Minibinder replacements against an L-threonylcarbamoyladenylate synthase

Target, L-threonylcarbamoyladenylate synthase from an Acidobacteriota bacterium: MTIELTVDADAPAESAVAEIASGIGRGQVVVCPTETLYALVADAANAAAVERVCAIKGRGGDQPLPLMAADVTQVEATLGPMGGVGASLAAAFWPGPLTLVVRATGRVDPRCRAADGSVAVRVAGHAVARAIAREVGGLVTSTSANRSGGGGVARVTDINGQVRGMVDLIVNSGTLAGGAPSTIVDVRGGMPKLVREGAIAWSHVLRSVT

Starting design, a 72-residue minibinder: MKSREEELEEQFERTLARYHRFMAAYRARQGAEDPDNWAISSNSDDDEILDELLPEMMRLLRERAEVRRRAQ

The two are predicted to dock like this:
């Protein structure tokens, strides 16, 4: 039975965050707000929880899940240091709707890692999302709260009924900004390479590193 | 008569438009209809085109920034 919890978007109660994070640590799959759209959040170190997210999305093994962190320190503790363009873009746009594809030097669940070893990660611009990731103490999944190919949702009332039936908890922080999802940029090379233009214009990304 | 800065901006915008058109076609060919699927493979032909356009865009932005700096 799915539970819904209302949490203040700007100043989440510490006891609520602790309860949500404890559930994630036990392998729960939770719908959490981000600055644009609601996301499916699970402990990235919990293989069974990650598998549940893939099942909800209808994703196969060749479609790895993106990850979210509370801050750059958390990113680097798991994935290794970012240098060059990655560090520049993180400084310019994080916390915010930018996802970086990085070469991971640390351990990452195979369902969150592409075949070439890369991982997609962001520090989300929403206080609730960052507080949860901080309390979990490690990276969490951050994929849209829909089935693969479905539209993103900015209100919990718009979550597809099938998705709603498969999650353990919905964290309702109200109507989110909506619009485009995060922009995804591959920073493994010497220059940024666009994967997906989303909430941050590609020209803005390019100008920020020149 | 166009300034050097204006010429560079126009070249950047044209190259950016080509990059966007290529990326739209590229994603359509790869069947990447799930916007959350970030792990899309490229082929050598696609990589060659991206390896041409991206450095050109970066060069134009760097030249524009230099022109602006010298004008101050």
């Amino acid at each position: 039975m799915t539970i819904e919890l209302t949490v203040d978007a700007d100043a989440p109660a510490e006891s609520a965050v602790a309860e949500i994070a404890s559930g994630i640590g036990r392998g729960q799959v939770v719908v959490c707000p981000t600055e644009t759209l609601y996301a499916l959040v699970a402990d990235a170190a919990n293989a069974a929880a990650v598998e549940r997210v893939c099942a909800i999305k209808g994703r196969g093994g060749d479609q790895p899940l993106p990850l979210m962190a509370a801050d750059v320190t958390q990113v680097e503790a798991t994935l290794g240091p970012m240098g060059g363009v990655g560090a520049s873009l993180a400084a310019a746009f994080w916390p915010g709707p930018l996802t970086l594809v990085v070469r991971a030097t640390g351990r990452v669940d195979p369902r969150c890692r592409a075949a070439d070893g890369s991982v997609a990660v962001r520090v989300a611009g929403h206080a609730v999302a960052r507080a949860i990731a901080r309390e979990v103490g490690g990276l969490v999944t951050s994929t849209s709260a829909n089935r693969s190919g479905g539209g993103g949702v900015a209100r919990v009332t718009d979550i597809n009924g099938q998705v709603r039936g498969m999650v353990d908890l919905i964290v309702n922080s109200g109507t989110l900004a909506g619009g485009a999802p995060s922009t995804i940029v591959d920073v493994r090379g010497g220059m940024p390479k666009l994967v997906r233009e989303g909430a941050i214009a590609w020209s803005h990304v390019l100008r920020s590193v020149t | 008569m166009k300034s050097r800065e204006e010429e560079l901006e126009e070249q950047f915008e044209r190259t950016l438009a080509r990059y966007h058109r290529f990326m739209a076609a590229y994603r359509a060919r790869q069947g990447a209809e799930d916007p959350d699927n970030w792990a899309i493979s490229s082929n050598s032909d696609d990589d060659e085109i991206l390896d041409e356009l991206l450095p050109e865009m970066m060069r134009l932005l760097r030249e524009r920034a230099e022109v602006r700096r010298r004008a101050q």

The site has two parts. Binder helices 1 and 3 lie against the target's C-terminal region, including the helix bearing Trp202, Leu206 and Arg207. The binder loop after helix 1 reaches a pocket lined by target Pro64, Val101, Ala120 and Ile184, near the basic Lys57, Arg59 and Arg196. Every structure and outcome here comes from computation, not measurement. Each step is built from and compared with the working design, the best so far.

Step 1. F12Y with N37V seems, in the prediction, to hurt binding badly. In binder helix 1, Phe12 rests against target Ser203, Leu206 and Arg207, whereas Tyr12 keeps only Ser203, and binder Glu13 loses its salt bridge to Arg207. In the loop, Val37 touches target Gln63 as Asn37 does. The added hydroxyl may fit poorly, but the two replacements cannot be separated.

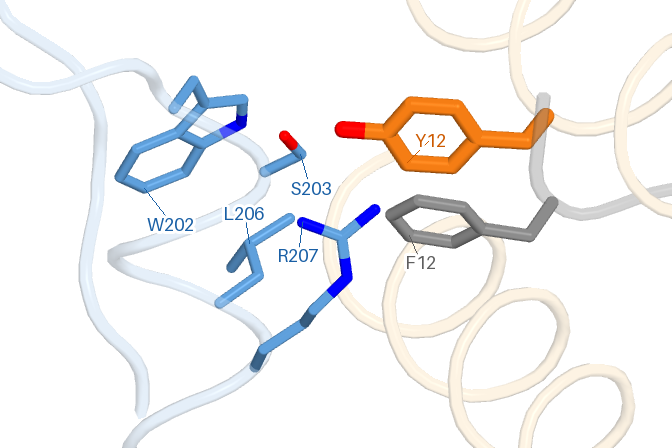
F12Y near target Trp202, Ser203, Leu206 and Arg207, with the old side chain gray, the new one orange and target residues blue. In every panel, a dashed line is a polar contact in that particular model; only those that persist from model to model count as bonds in the text.

Step 2. After E13D, the modelled interface is plausibly less stable. Binder Glu13, in helix 1, pairs with target Arg207, while Asp13 makes no lasting contact, and binder Phe12 also slips off that arginine. The charge is unchanged, so the shorter reach is the likely problem.

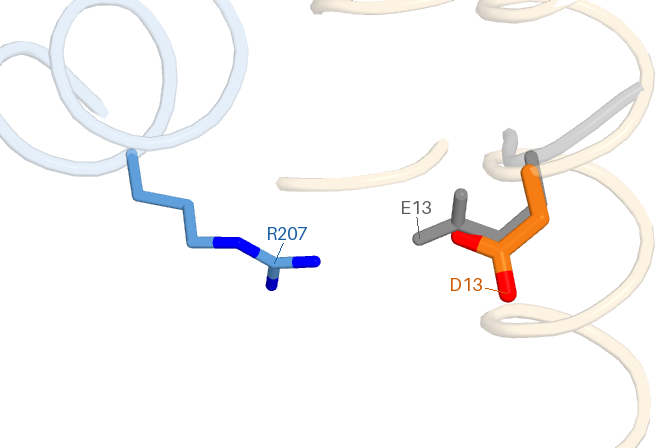
E13D beside target Arg207.

Step 3. The N37D variant is predicted to bind neither more strongly nor more weakly. This binder loop residue exchanges contact with target Gln63 for a salt bridge to target Arg59. Binder Asp34 gains a bridge to target Lys57, but binder Asp36 loses one to target Arg196, so the gains and losses may cancel. The starting design remains the working design.

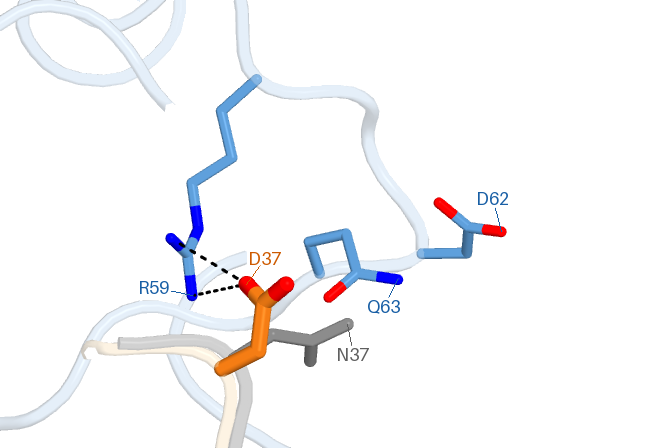
N37D among target Arg59, Asp62 and Gln63.

Step 4. L61M likely makes a much looser binder, by prediction. Leu61, in binder helix 3, nestles against target Leu206, Arg207 and Thr210; with methionine, the binder cannot be placed reliably. Both side chains are hydrophobic, which suggests that leucine's compact, branched shape matters.

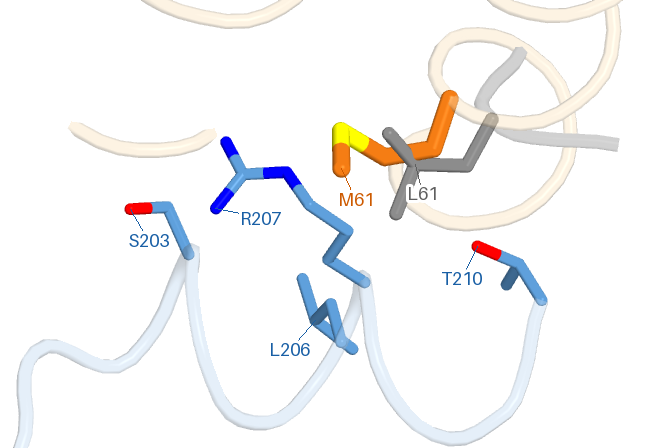
L61M near target Ser203, Leu206, Arg207 and Thr210.

Step 5. F12A with E13Q sharply lowers predicted affinity, and the binder's position becomes uncertain. Alanine removes the ring that covers target Ser203, Leu206 and Arg207, and glutamine removes the charge that pairs with Arg207. Either loss could contribute.

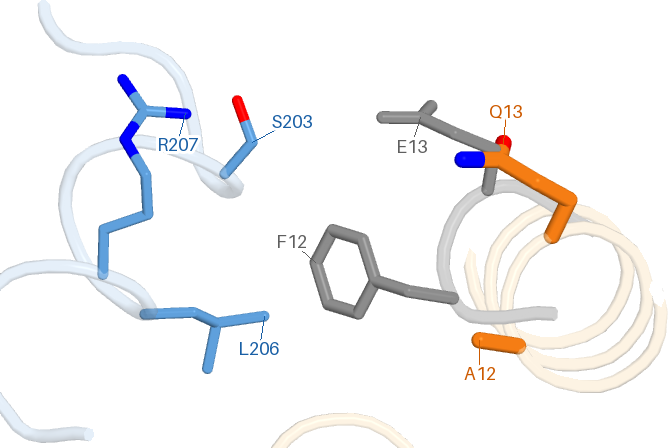
F12A and E13Q facing target Ser203, Leu206 and Arg207.

Step 6. With M23E and L54W, the binder is expected to grip far worse. Binder Met23, in helix 1, only grazes target Leu194 and Val195, while Leu54, in helix 3, leans on target Met191 and Lys193. No dependable binding arrangement emerges. A charge beside nonpolar residues and an oversized ring are both plausible causes.

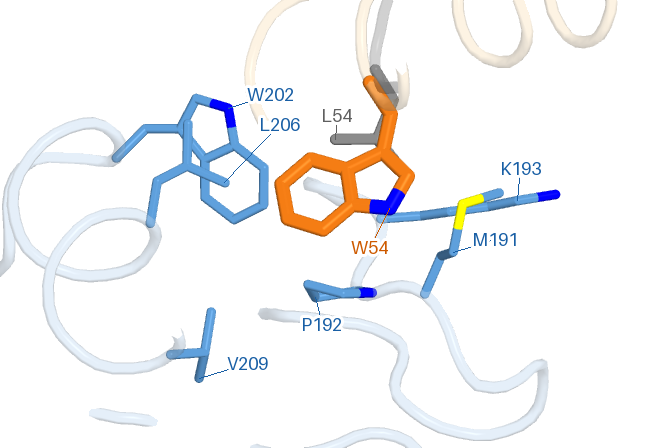
L54W near target Met191, Pro192, Lys193, Trp202 and Leu206.

Step 7. F12S with L16I seems to hurt predicted binding severely, leaving the placement unresolved. Serine gives up binder Phe12's broad contact with the target helix. One turn along, binder Leu16 just brushes target Trp202 and Ser203, and β-branched isoleucine is generally less comfortable in a helix. Their separate effects are unknown.

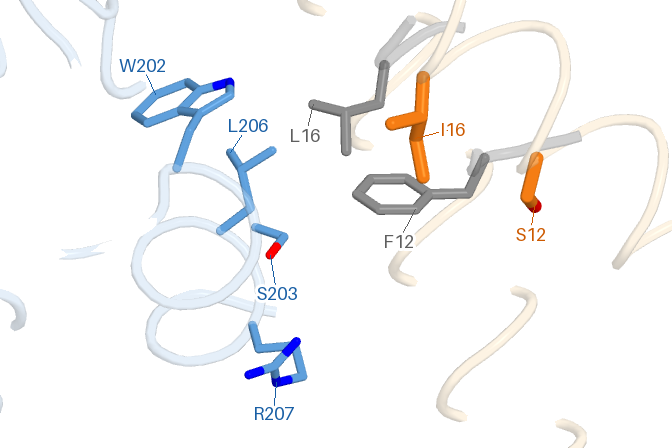
F12S and L16I opposite target Trp202, Ser203, Leu206 and Arg207.

Step 8. The computed interface after D36S is plausibly less stable. In the binder loop, Asp36 forms salt bridges with target Lys57 and Arg196 and hydrogen bonds with target Arg59 and Ser144. Ser36 merely skims target Ile184 and Arg196, and binder Asp34 and Pro35 lose hydrogen bonds too. Binder Trp38 gains contacts, but this basic patch appears to prefer a carboxylate.

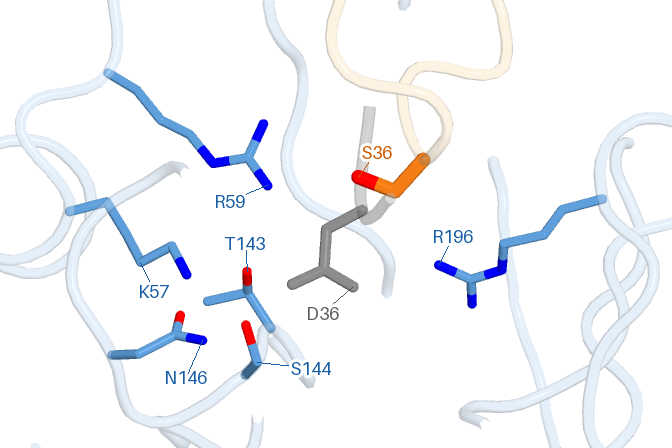
D36S among target Lys57, Arg59, Ser144 and Arg196.

Step 9. The F22E variant is predicted to be the stronger binder. Neither side chain at this helix 1 position holds a contact with the target. Elsewhere, binder His20 meets target Trp202 and binder Asp45 pairs with target Lys193, while binder Asp34 lets go of target Arg59 and Ser148. The effect is presumably indirect, and the contacts do not clearly explain it. F22E enters the working design.

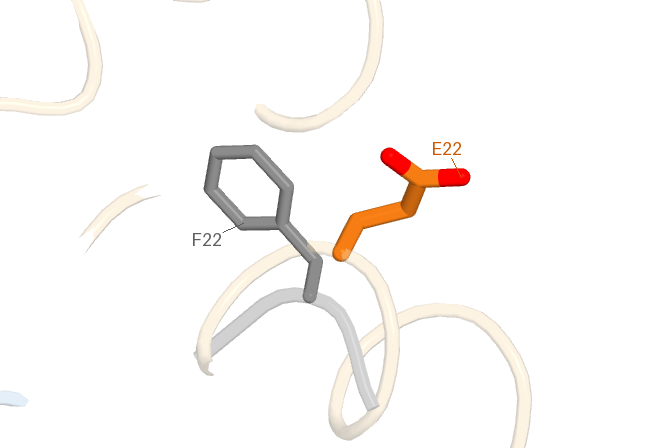
F22E, with no target residue close enough to be drawn.

Step 10. L16M with A39E is expected to make a looser binder. Binder Met16 adds target Ser203 to the Trp202 contact that Leu16 now makes. In binder helix 2, Glu39 keeps alanine's contact with target Pro64, reaches Ala114 and hydrogen-bonds to the Ala115 backbone. However, binder Asp36 and Trp38 lose their hydrogen bonds to target Arg59 and Pro64, respectively. The new contacts may come at the cost of the loop's seating.

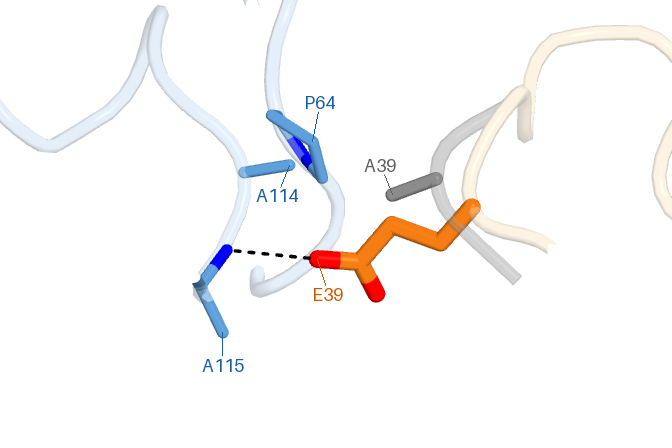
A39E beside target Pro64, Ala114 and Ala115.

Step 11. F12N with L61Q greatly lowers computed affinity. Binder Asn12 has no stable contact, and Gln61 retains target Leu206 and Thr210 but not Arg207. Binder Glu9 and Glu13 also lose their salt bridges to Arg207. Polar amides seem poor substitutes for the hydrophobic pair that flanks this arginine.

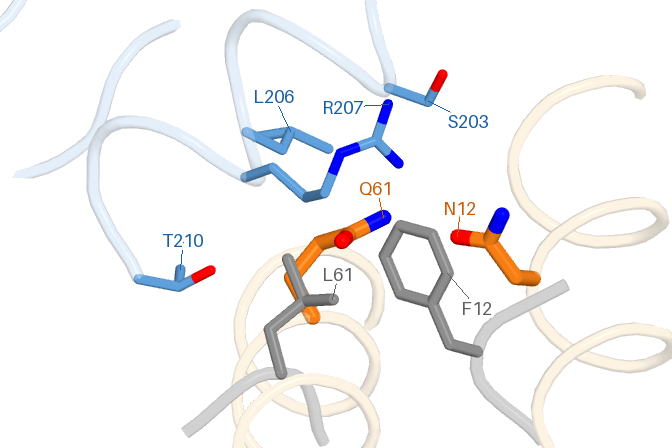
F12N and L61Q around target Ser203, Leu206, Arg207 and Thr210.

Step 12. With S44Q, the modelled binder grips about the same. Binder Ser44, in a loop, lightly touches target Lys193, and Gln44 touches target Leu194 just as lightly. Binder Asp34 and Asp36 regain salt bridges while His20 leaves target Trp202, with no evident net benefit. The position looks peripheral, and Ser44 stays.

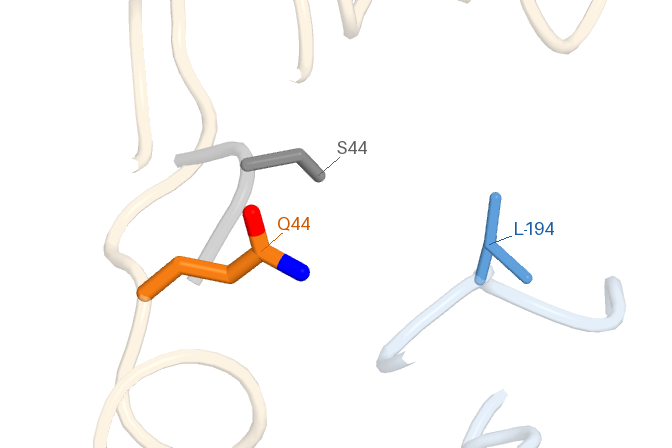
S44Q near target Leu194, with the old binder laid onto the new pose.

Step 13. Y19M with W38M seems to do major harm to predicted binding. In binder helix 1, Met19 preserves tyrosine's contacts with target Leu194 and Trp202. In the loop, Trp38 fills the target pocket and hydrogen-bonds to the Pro64 backbone, whereas Met38 reaches only Ala120 and Ile184, and the binder shifts. The underfilled pocket is the likelier cause, although neither replacement is tested alone.

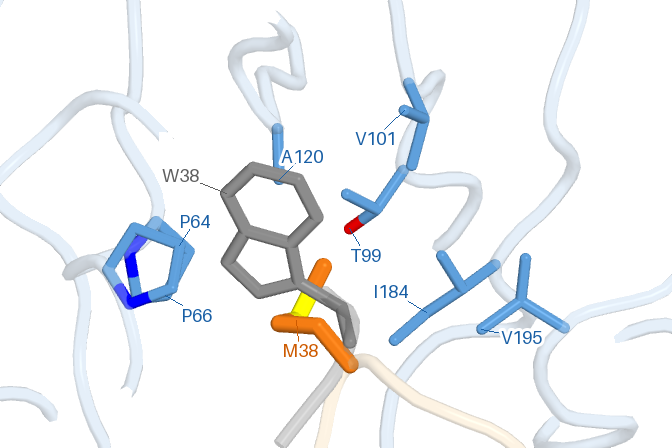
W38M among target Pro64, Pro66, Val101, Ala120 and Ile184.

Step 14. After L16A with L61A, the modelled interface is plausibly far less stable. Binder Ala16 scarcely reaches target Trp202, and Ala61 keeps only a faint contact with target Thr210. Binder Phe12 and Glu13 disengage from target Arg207. Helix 3 gains contacts elsewhere, but these apparently cannot replace the missing hydrophobic bulk.

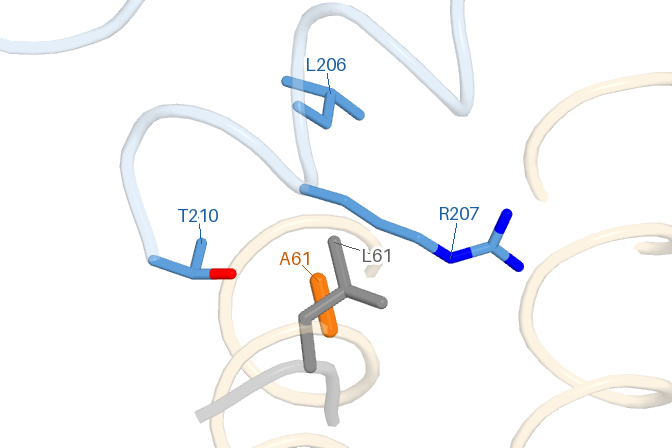
L61A facing target Leu206, Arg207 and Thr210.

Step 15. The variant with Y19F and R27K is predicted to bind more strongly. In helix 1, Phe19 keeps tyrosine's contacts with target Leu194 and Trp202, and Lys27 keeps arginine's hydrogen bond to the target Val195 backbone. Binder Met23 settles against target Leu194 and Met58 against target Pro192, while His20 leaves Trp202. Slimmer side chains may allow a closer fit, though neither can take the credit alone. Both join F22E in the working design.

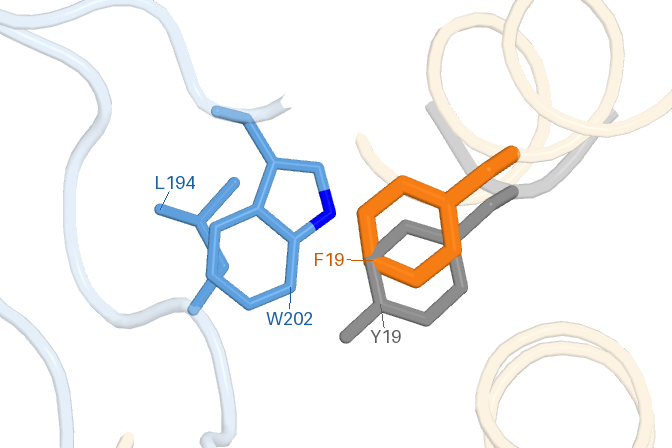
Y19F beside target Leu194 and Trp202.

Step 16. D36E with D45A likely leaves the modelled binder neither tighter nor looser. Binder Glu36 keeps the hydrogen bond to target Ser144 and adds salt bridges to target Lys57 and Arg59. Ala45, in a later loop, gives up aspartate's bridge to target Lys193. The effects may offset each other, or both may be small. Neither replacement is kept.

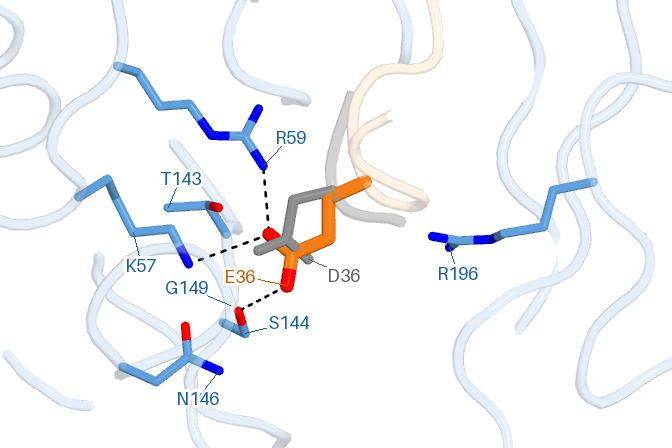
D36E among target Lys57, Arg59, Ser144 and Arg196.

Step 17. L54F lowers predicted affinity. Binder Leu54 contacts target Met191 and Lys193; Phe54 keeps Met191 and turns toward Pro192, Trp202 and Leu206. Its helix 3 neighbours Pro55 and Met58 lose target Met191 and Pro192, respectively. The ring touches more of the target but may displace its own helix.

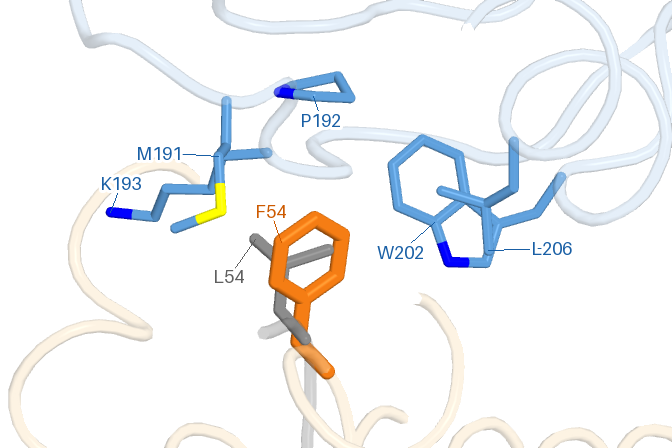
L54F among target Met191, Pro192, Lys193, Trp202 and Leu206.

Step 18. With F12D and P35K, the binder is expected to grip far worse, and its placement is unreliable. Asp12 puts a charge where phenylalanine covers target Leu206. Binder Pro35 hydrogen-bonds through its backbone to target Arg196, and lysine there would loosen the loop and bring like charges together. Either could be responsible.

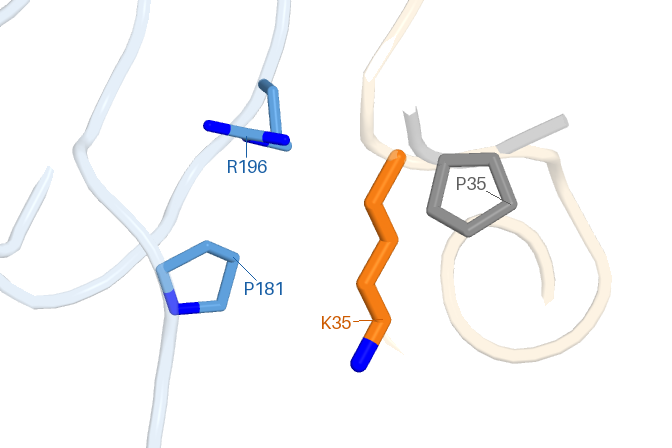
P35K near target Pro181 and Arg196.

The best design overall comes from step 15 and carries Y19F, F22E and R27K. It is predicted to bind far better than the starting design, and its interface is modelled with confidence.

Final design: MKSREEELEEQFERTLARFHREMAAYKARQGAEDPDNWAISSNSDDDEILDELLPEMMRLLRERAEVRRRAQ

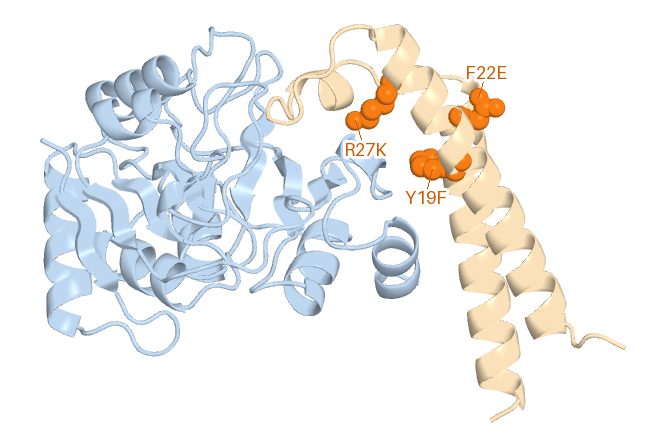
The whole final complex, with the target pale blue, the binder pale orange and side chains that differ from the start as orange spheres.

The predictions favor a binder that surrounds target Leu206 and Arg207 with closely fitted hydrophobic side chains and an acid of sufficient reach: Phe12, Leu61 and Glu13. Methionine at binder position 61 and aspartate at 13 each fare worse on their own. Every variant lacking Phe12 fares far worse, although each also carries a second replacement. Beside target Met191, leucine at binder position 54 is favored over an aromatic ring.

In the binder loop, the predictions favor pocket-filling Trp38, on the evidence of one paired replacement, and an acid at position 36 facing the target's basic patch. Along helix 1, they favor Phe19 against target Leu194 and Trp202 together with Lys27 at the Val195 backbone, plus glutamate at the non-contacting position 22. Binder positions 37 and 44 tolerate aspartate and glutamine, respectively. The changes to avoid are those that shrink the fitted hydrophobic residues or make them polar, shorten Glu13, remove the charge at 36, or add contacts by unseating neighbouring residues.